Biochemist: The target is RidA, an enamine deaminase of the YjgF/YER057c/UK114 family from Winogradskyella sediminis. The site combines a strand edge, a helix and a loop, so a binder has to satisfy backbone hydrogen bonds while covering greasy side chains that have charged neighbours. We begin with a 63-residue minibinder.

The target sequence: MRPEVEKAYGYSHAVKIGNSIKISGAVSMDDKGNPTAIGDIEQQIKNCYDDLEKILNHYGCTFDDVIKEDIFTTDMAQMLEKSAYRAEIYKNGFPTGSWLEVKRLALPEFLVEIELEAHKVE

The starting binder: SRRYLWIFQLYDEDGNLIEVYVLDVDDGSPDDREKLLDAMLKIAEILREFPGVRVRIVVVLIN

Predicted structure:
């Protein structure tokens, strides 16, 4: 989580409501909100999942608790070619969701954004 | 394990649906996971060969 980025853009990275954790879309950025891994969708994908894992772990969850994943990319061909990494993320089951190609994300350097919802029953 | 339909919906530049590919994937099956990755790579090849084509992917749990 990046408190300075959250404050600057007026949003929260995640909200827990009951057993559901709703997580804002992750993009490849540093702690100051600057894009990273520019031009490298494979590294951007990995950076997204690194951030999402930290948020999930903060709420006592893992990727096994993810029930929905929406993926937004500016280059669907590259996203598909580099998507094998997701099998390492979702070893015990894929979430439901949608993958969409978009004209642009918040900054032109962002090639992928990944949004998750997790659910954990005690 | 769970079973999912992976639905690849291809559209032309005018927004017309021109092709639909559906893959039934048991996520506990290494063979099905490999077939899914192969399908993704084939769709990527289509998108590169025909740059005006768009794809929407929907993943639906079926049991």
């Amino acid at each position: 989580m990046r408190p300075e980025v959250e404050k600057a853009y007026g949003y929260s990275h995640a909200v827990k409501i009951g057993n559901s954790i709703k997580i804002s879309g992750a993009v490849s950025m540093d702690d100051k909100g600057n894009p990273t891994a520019i031009g490298d969708i494979e590294q951007q994908i990995k950076n997204c999942y690194d951030d999402l894992e930290k948020i999930l772990n903060h709420y006592g969850c893992t990727f096994d608790d993810v029930i929905k994943e929406d993926i937004f990319t500016t280059d669907m061909a590259q996203m598909l070619e580099k998507s094998a990494y997701r099998a390492e993320i979702y070893k015990n089951g894929f979430p439901t969701g949608s993958w969409l190609e978009v004209k642009r994300l918040a900054l032109p350097e962002f090639l992928v954004e990944i949004e998750l919802e997790a659910h954990k029953v005690e | 394990s769970r079973r999912y339909l992976w639905i690849f919906q291809l559209y032309d530049e005018d927004g017309n649906l021109i092709e639909v590919y559906v893959l039934d994937v048991d996520d506990g099956s290494p063979d099905d996971r490999e077939k899914l990755l192969d399908a993704m790579l084939k769709i990527a090849e289509i998108l590169r060969e025909f740059p005006g084509v768009r794809v929407r992917i929907v993943v639906v749990l079926i049991n």

Structural biologist: All the structures and effects here come from computational prediction, and no experiment confirms them. In the starting model, the binder's third strand pairs with the target's strand at Gly97 and Trp99. Its helix lies against the target's helix from Met76 to Ala84, and several of its side chains gather around the target's loop residue Phe94. Each mutant is compared with the parent, the best design up to that point.

Biochemist: What happens with p.Val58His and p.Leu61Arg, both in the binder's third strand?

Structural biologist: The predicted effect is positive, and this mutant becomes the parent. Val58 only grazes the target's Gly97 and Ser98, whereas His58 forms a hydrogen bond to Ser98. Position 61 brushes the target's Thr96 as either leucine or arginine. Giving the serine a polar partner is a plausible source of the gain, though the replacements are not tested separately.

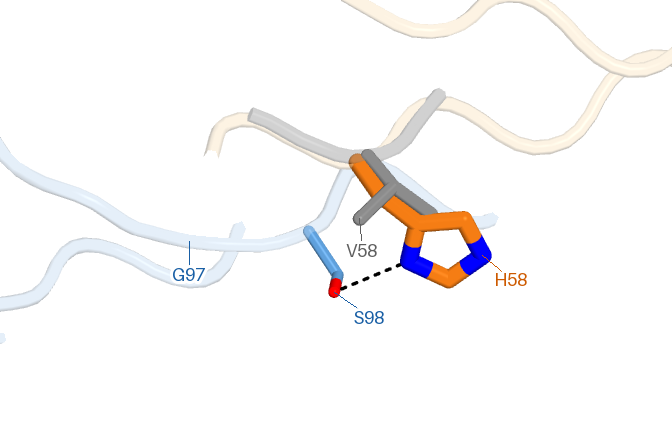
The p.Val58His replacement beside the target's Gly97 and Ser98, with the old side chain in gray, the new one in orange and target residues in blue. Dashes in these pictures mark polar contacts in a single prediction; the text goes by what most predictions agree on, which may be fewer bonds.

Biochemist: And p.Arg56Glu, a charge reversal in the same strand?

Structural biologist: It comes out ahead in the prediction and is carried forward. Arginine and glutamate both rest against the target's Leu100, so the contacts do not explain the gain. A better charge balance is one possibility.

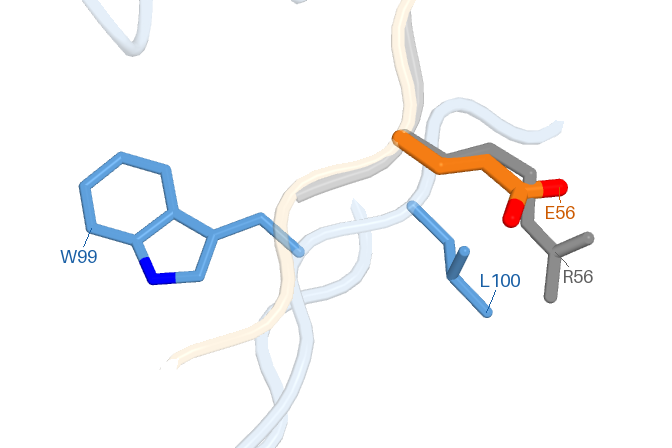
The p.Arg56Glu replacement with the target's Trp99 and Leu100.

Biochemist: Next door, what does p.Ile57Val do?

Structural biologist: The predicted effect is neutral, so the parent stays. Valine, a methyl group shorter, keeps both the backbone hydrogen bonding and the side-chain contact with the target's Trp99. The binder's Ala44 loses touch with the target's Leu80, and its Val55 with Met76, at no evident cost.

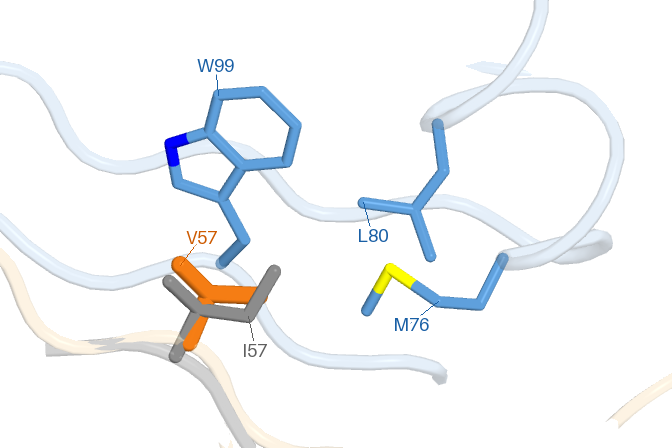
The p.Ile57Val replacement among the target's Met76, Leu80 and Trp99.

Biochemist: Suppose p.Ile57Leu is combined with p.Leu37Val in the binder's helix.

Structural biologist: That mutant comes out level in the prediction and is not kept. Leu57 pairs with the target's Trp99 and leans on it as isoleucine does. Leu37 only skims the target's Ala84 in the parent, and the shorter valine has no lasting contact, so there was probably little to lose.

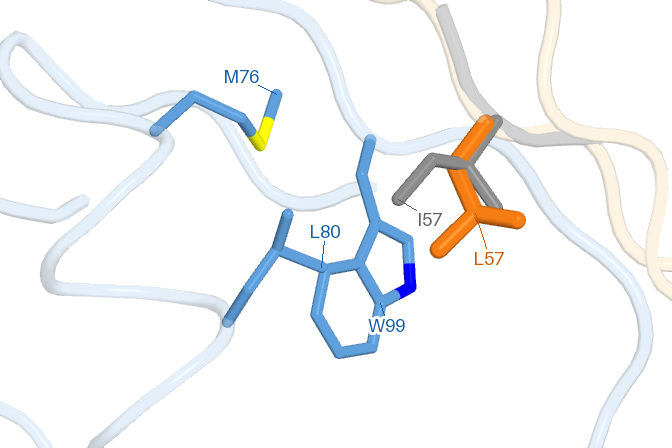
The p.Ile57Leu replacement with the target's Met76, Leu80 and Trp99.

Biochemist: What about methionine in both helix and strand, p.Ile43Met with p.Ile57Met?

Structural biologist: The prediction is essentially unchanged, and so is the parent. Met43 still meets the target's Leu80, and Met57 keeps the backbone pairing and contact with Trp99. The binder's Trp6 parts from Trp99, and Ala44 from Leu80. Position 57 seems to accept various aliphatic shapes, perhaps because strand pairing depends on the backbone they share.

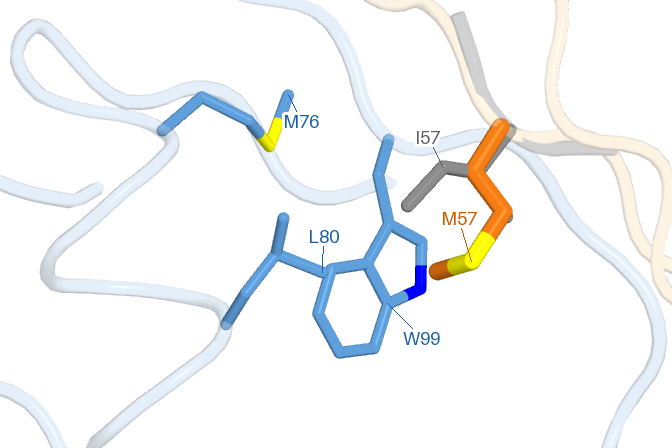
The p.Ile57Met replacement near the target's Met76, Leu80 and Trp99.

Biochemist: How do p.Arg48Lys in the helix and p.Val60Ile in the third strand fare?

Structural biologist: Their predicted effect is neutral, and neither is retained. Lysine preserves the positive charge, the salt bridge to the target's Glu81 and the contact with Ala77. Position 60 stays at the fringe of the target's Thr96. The binder's Ala44 again slips away from Leu80.

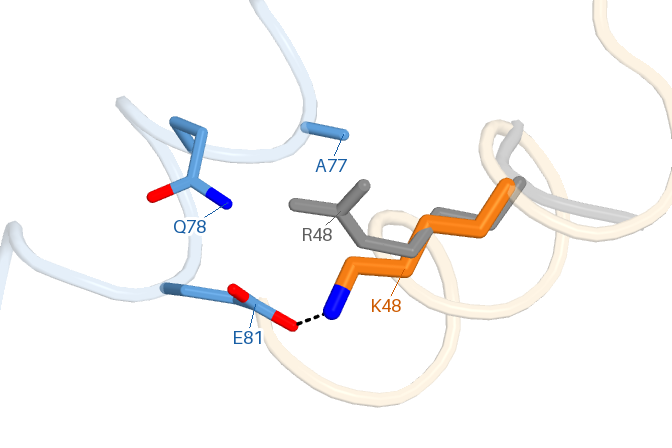
The p.Arg48Lys replacement with the target's Ala77, Gln78 and Glu81.

Biochemist: Take p.Leu47Phe by itself, also in the helix.

Structural biologist: It comes out far behind in the prediction and is dropped. Phenylalanine reaches the target's Met76 and Ala77, as leucine does, but the binder's Arg48 loses Ala77 and its Ala44 loses Leu80. That last loss also occurs in neutral mutants, so it cannot be the whole explanation. My inference is that the rigid ring fits poorly between the helices.

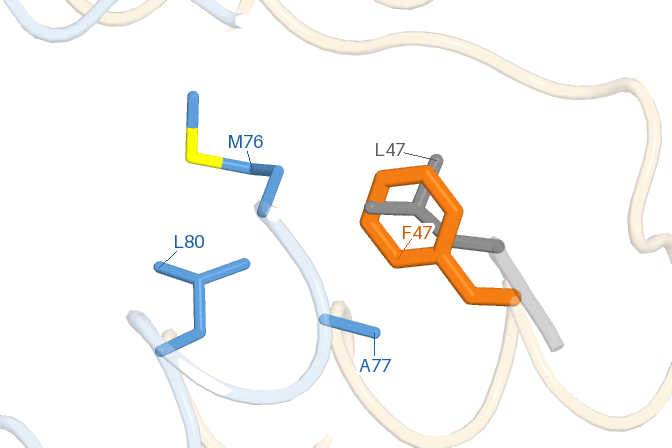
The p.Leu47Phe replacement against the target's Met76, Ala77 and Leu80.

Biochemist: What follows from p.Arg48Val, which takes away that position's charge?

Structural biologist: It finishes about even in the prediction, leaving the parent in place. The salt bridge to the target's Glu81 disappears, and valine only grazes Ala77. The binder's Ala44 loses Leu80 and Glu81, while its Leu36 gains Phe94 and its Ile57 gains Leu80. Either the salt bridge contributes little, as is common near solvent, or the new contacts compensate.

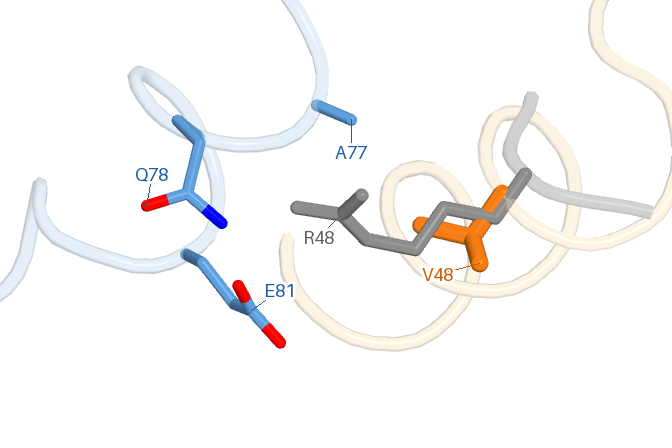
The p.Arg48Val replacement with the target's Ala77, Gln78 and Glu81.

Biochemist: And the helix pair p.Ala44Lys and p.Leu47Ile?

Structural biologist: The predicted effect is strongly negative, so both are discarded. Lys44 touches the target's Ala77, Leu80 and Glu81, as alanine does, but makes no salt bridge. Ile47 still meets Met76 and Ala77. Elsewhere, the binder's Arg33 loses its contact with Phe94, Leu41 with Glu81, and Val55 with Met76. Such scattered losses suggest a shifted binder, caused by the long lysine, the beta-branched isoleucine or both.

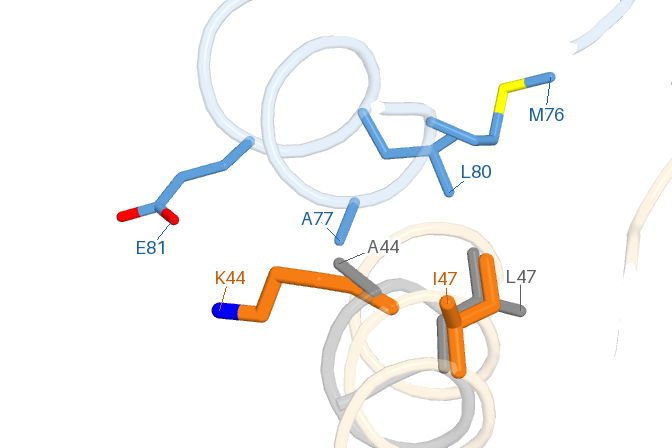
The p.Ala44Lys and p.Leu47Ile replacements with the target's Met76, Ala77, Leu80 and Glu81.

Biochemist: What about p.Ala44Phe together with p.Trp6Glu in the first strand?

Structural biologist: This mutant falls far behind in the prediction and is set aside. No reliable bound arrangement emerges, so I can only reason from the parent. There, Trp6 lies against the target's Phe94 and Trp99, an aromatic patch that should suit a carboxylate poorly. Ala44 sits against the target's helix, where a ring may not have room. Either replacement could be responsible.

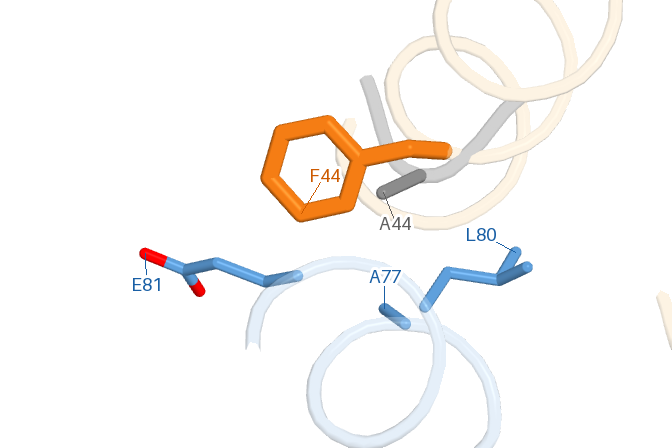
The p.Ala44Phe replacement with the target's Ala77, Leu80 and Glu81.

Biochemist: In the binder's loops, what do p.Arg2Lys and p.Asp27Ala do?

Structural biologist: The predicted effect is strongly positive, making this mutant the new parent. Asp27 touches the target's Gly93 and hydrogen-bonds to the backbone of Phe94. Alanine gives up that bond but nestles against both residues. The binder's Tyr4 now reaches Gly93, its Val25 reaches Phe94, and its Arg33 adds a hydrogen bond to the backbone of Lys91.

Position 2 remains marginal: arginine brushes the target's Asp64 and Asn92 through Phe94, and lysine just Asn92 and Gly93. I suspect that removing the carboxylate lets the binder close around the target's loop, although this pair cannot separate the contributions.

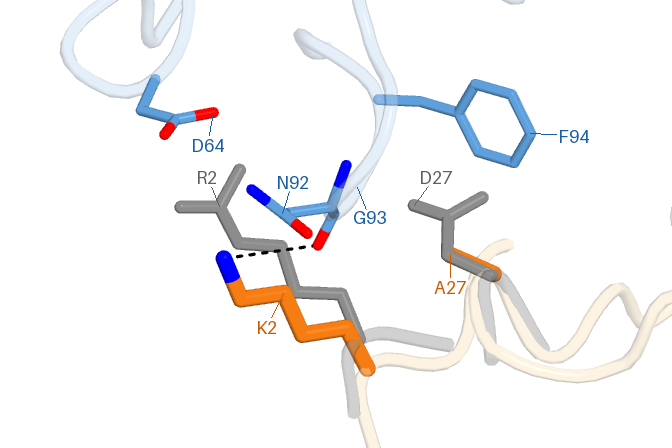
The p.Asp27Ala and p.Arg2Lys replacements with the target's Asp64, Asn92, Gly93 and Phe94.

Biochemist: From there, how does p.Ala27Thr with p.Ile57Phe turn out?

Structural biologist: It comes out far behind in the prediction, and the parent stands. The model cannot place this binder with any certainty, so there are no new contacts to read. Threonine adds bulk and polarity where alanine meets the target's Gly93 and Phe94. Phenylalanine may be too large beside Trp99, where aliphatic residues are tolerated. Both explanations are conjecture.

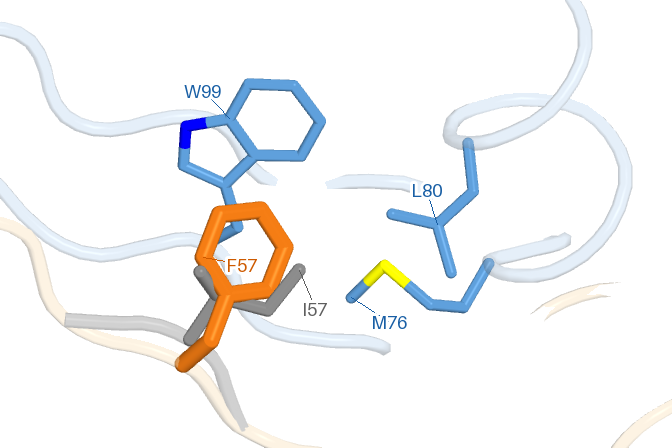
The p.Ile57Phe replacement with the target's Met76, Leu80 and Trp99.

Biochemist: What of p.Leu47Gln in the helix and p.Glu56Leu in the third strand?

Structural biologist: The predicted effect is negative, and the pair is not adopted. Gln47 keeps contact with the target's Met76 and Ala77 and even hydrogen-bonds to the Ala77 backbone. Leu56 rests on the target's Leu100, as glutamate does. The cost may come from putting an amide in a greasy spot or from losing the charge at 56; the contacts do not settle it.

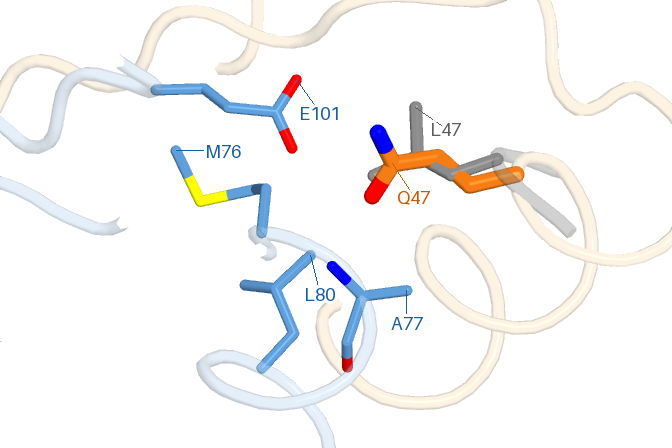
The p.Leu47Gln replacement with the target's Met76, Ala77, Leu80 and Glu101.

Biochemist: And p.Leu47Phe accompanied by p.Leu41Met, along the same helix?

Structural biologist: The prediction puts it far behind, so it goes no further. Met41 touches the target's Glu81 as leucine does. Phe47 extends to Leu80 in addition to Met76 and Ala77, while the binder's Arg48 again loses Ala77. Since phenylalanine alone has a similarly large predicted cost, it is the likelier cause, despite touching more of the target.

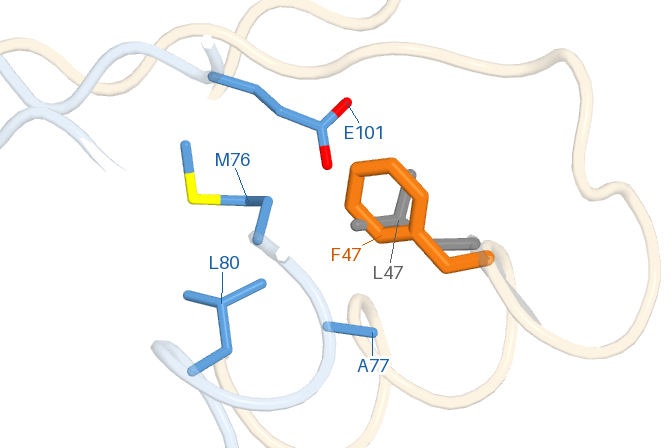
The p.Leu47Phe replacement with the target's Met76, Ala77, Leu80 and Glu101.

Biochemist: What does p.Ala27Glu do alone in the loop?

Structural biologist: Its predicted effect is strongly negative, and alanine stays. Glutamate touches the target's Gly93 but not Phe94. The binder's Tyr4 loses Gly93 and its Val25 loses Phe94, contacts that were also absent with aspartate. This single replacement supports the idea that a larger, charged side chain here keeps the binder from settling around the loop.

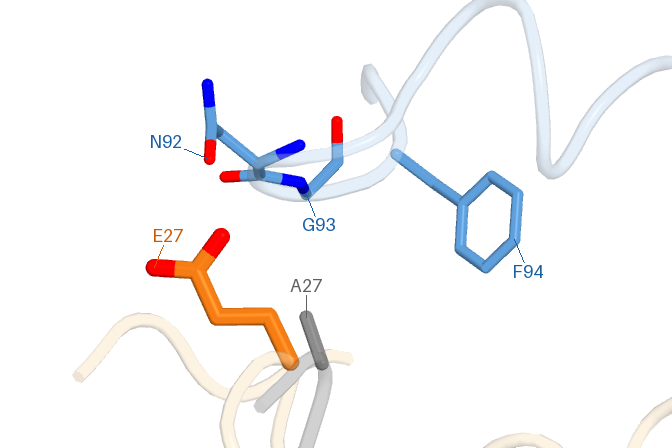
The p.Ala27Glu replacement beside the target's Asn92, Gly93 and Phe94.

Biochemist: How about p.Ala27Ser with p.Val59Thr in the third strand?

Structural biologist: That mutant lands far behind in the prediction and is not kept. Thr59 maintains backbone pairing with the target's Gly97 and adds hydrogen bonds to the backbone of Pro95 and Gly97. Ser27 touches only Gly93, and the Tyr4 and Val25 contacts vanish as they do with glutamate. That resemblance hints that even a hydroxyl is unwelcome at 27, but the threonine may share the blame.

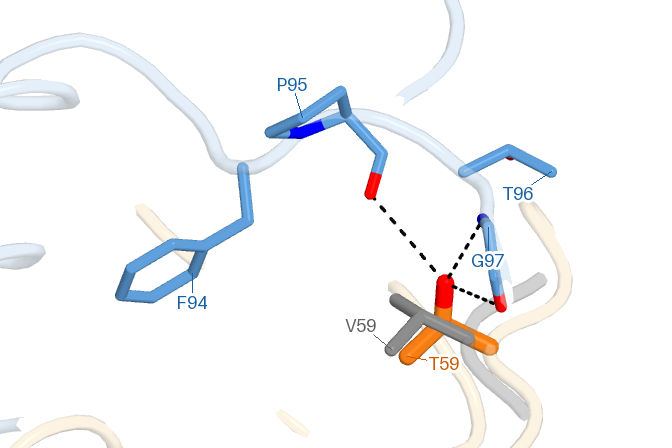
The p.Val59Thr replacement with the target's Phe94, Pro95, Thr96 and Gly97.

Biochemist: Which design is best overall?

Structural biologist: The one carrying p.Arg2Lys, p.Asp27Ala, p.Arg56Glu, p.Val58His and p.Leu61Arg. It comes out far ahead of the start in the prediction, with a confidently modelled interface.

Its sequence: SKRYLWIFQLYDEDGNLIEVYVLDVDAGSPDDREKLLDAMLKIAEILREFPGVRVEIHVVRIN

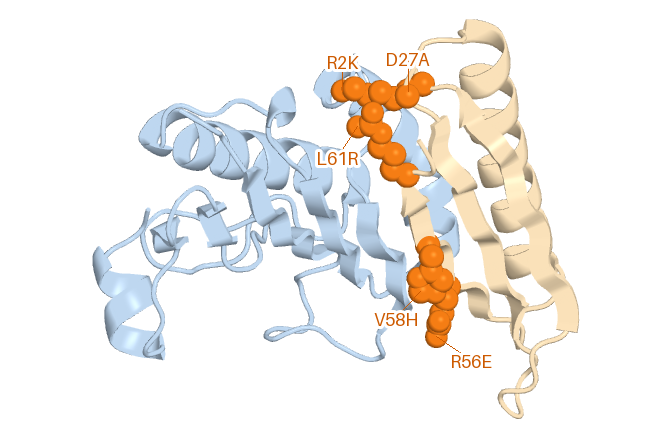
The whole final complex, with the target in pale blue, the binder in pale orange and the side chains that differ from the start as orange spheres.

Biochemist: So what does this target want from a binder?

Structural biologist: The predictions favor a close, mostly nonpolar fit around the target's Gly93 and Phe94. That means alanine at binder position 27, supported by Tyr4, Trp6 and Val25, with Arg33 bonding to the loop's backbone. Along the target's strand, they favor backbone pairing through binder positions 57 and 59, an aliphatic side chain at 57, glutamate over arginine at 56, and probably histidine at 58 facing Ser98. Against the target's helix, they favor keeping the binder's small Ala44 and its Leu47, while the salt bridge from 48 appears dispensable.

The clearest things to avoid are an acid at 27 and phenylalanine at 47. Evidence from paired replacements also cautions against hydroxyls at 27, bulk at 44, a ring at 57 and a charge in place of Trp6. In these predictions, an extra hydrogen bond or contact does not reliably make up for a disturbed fit.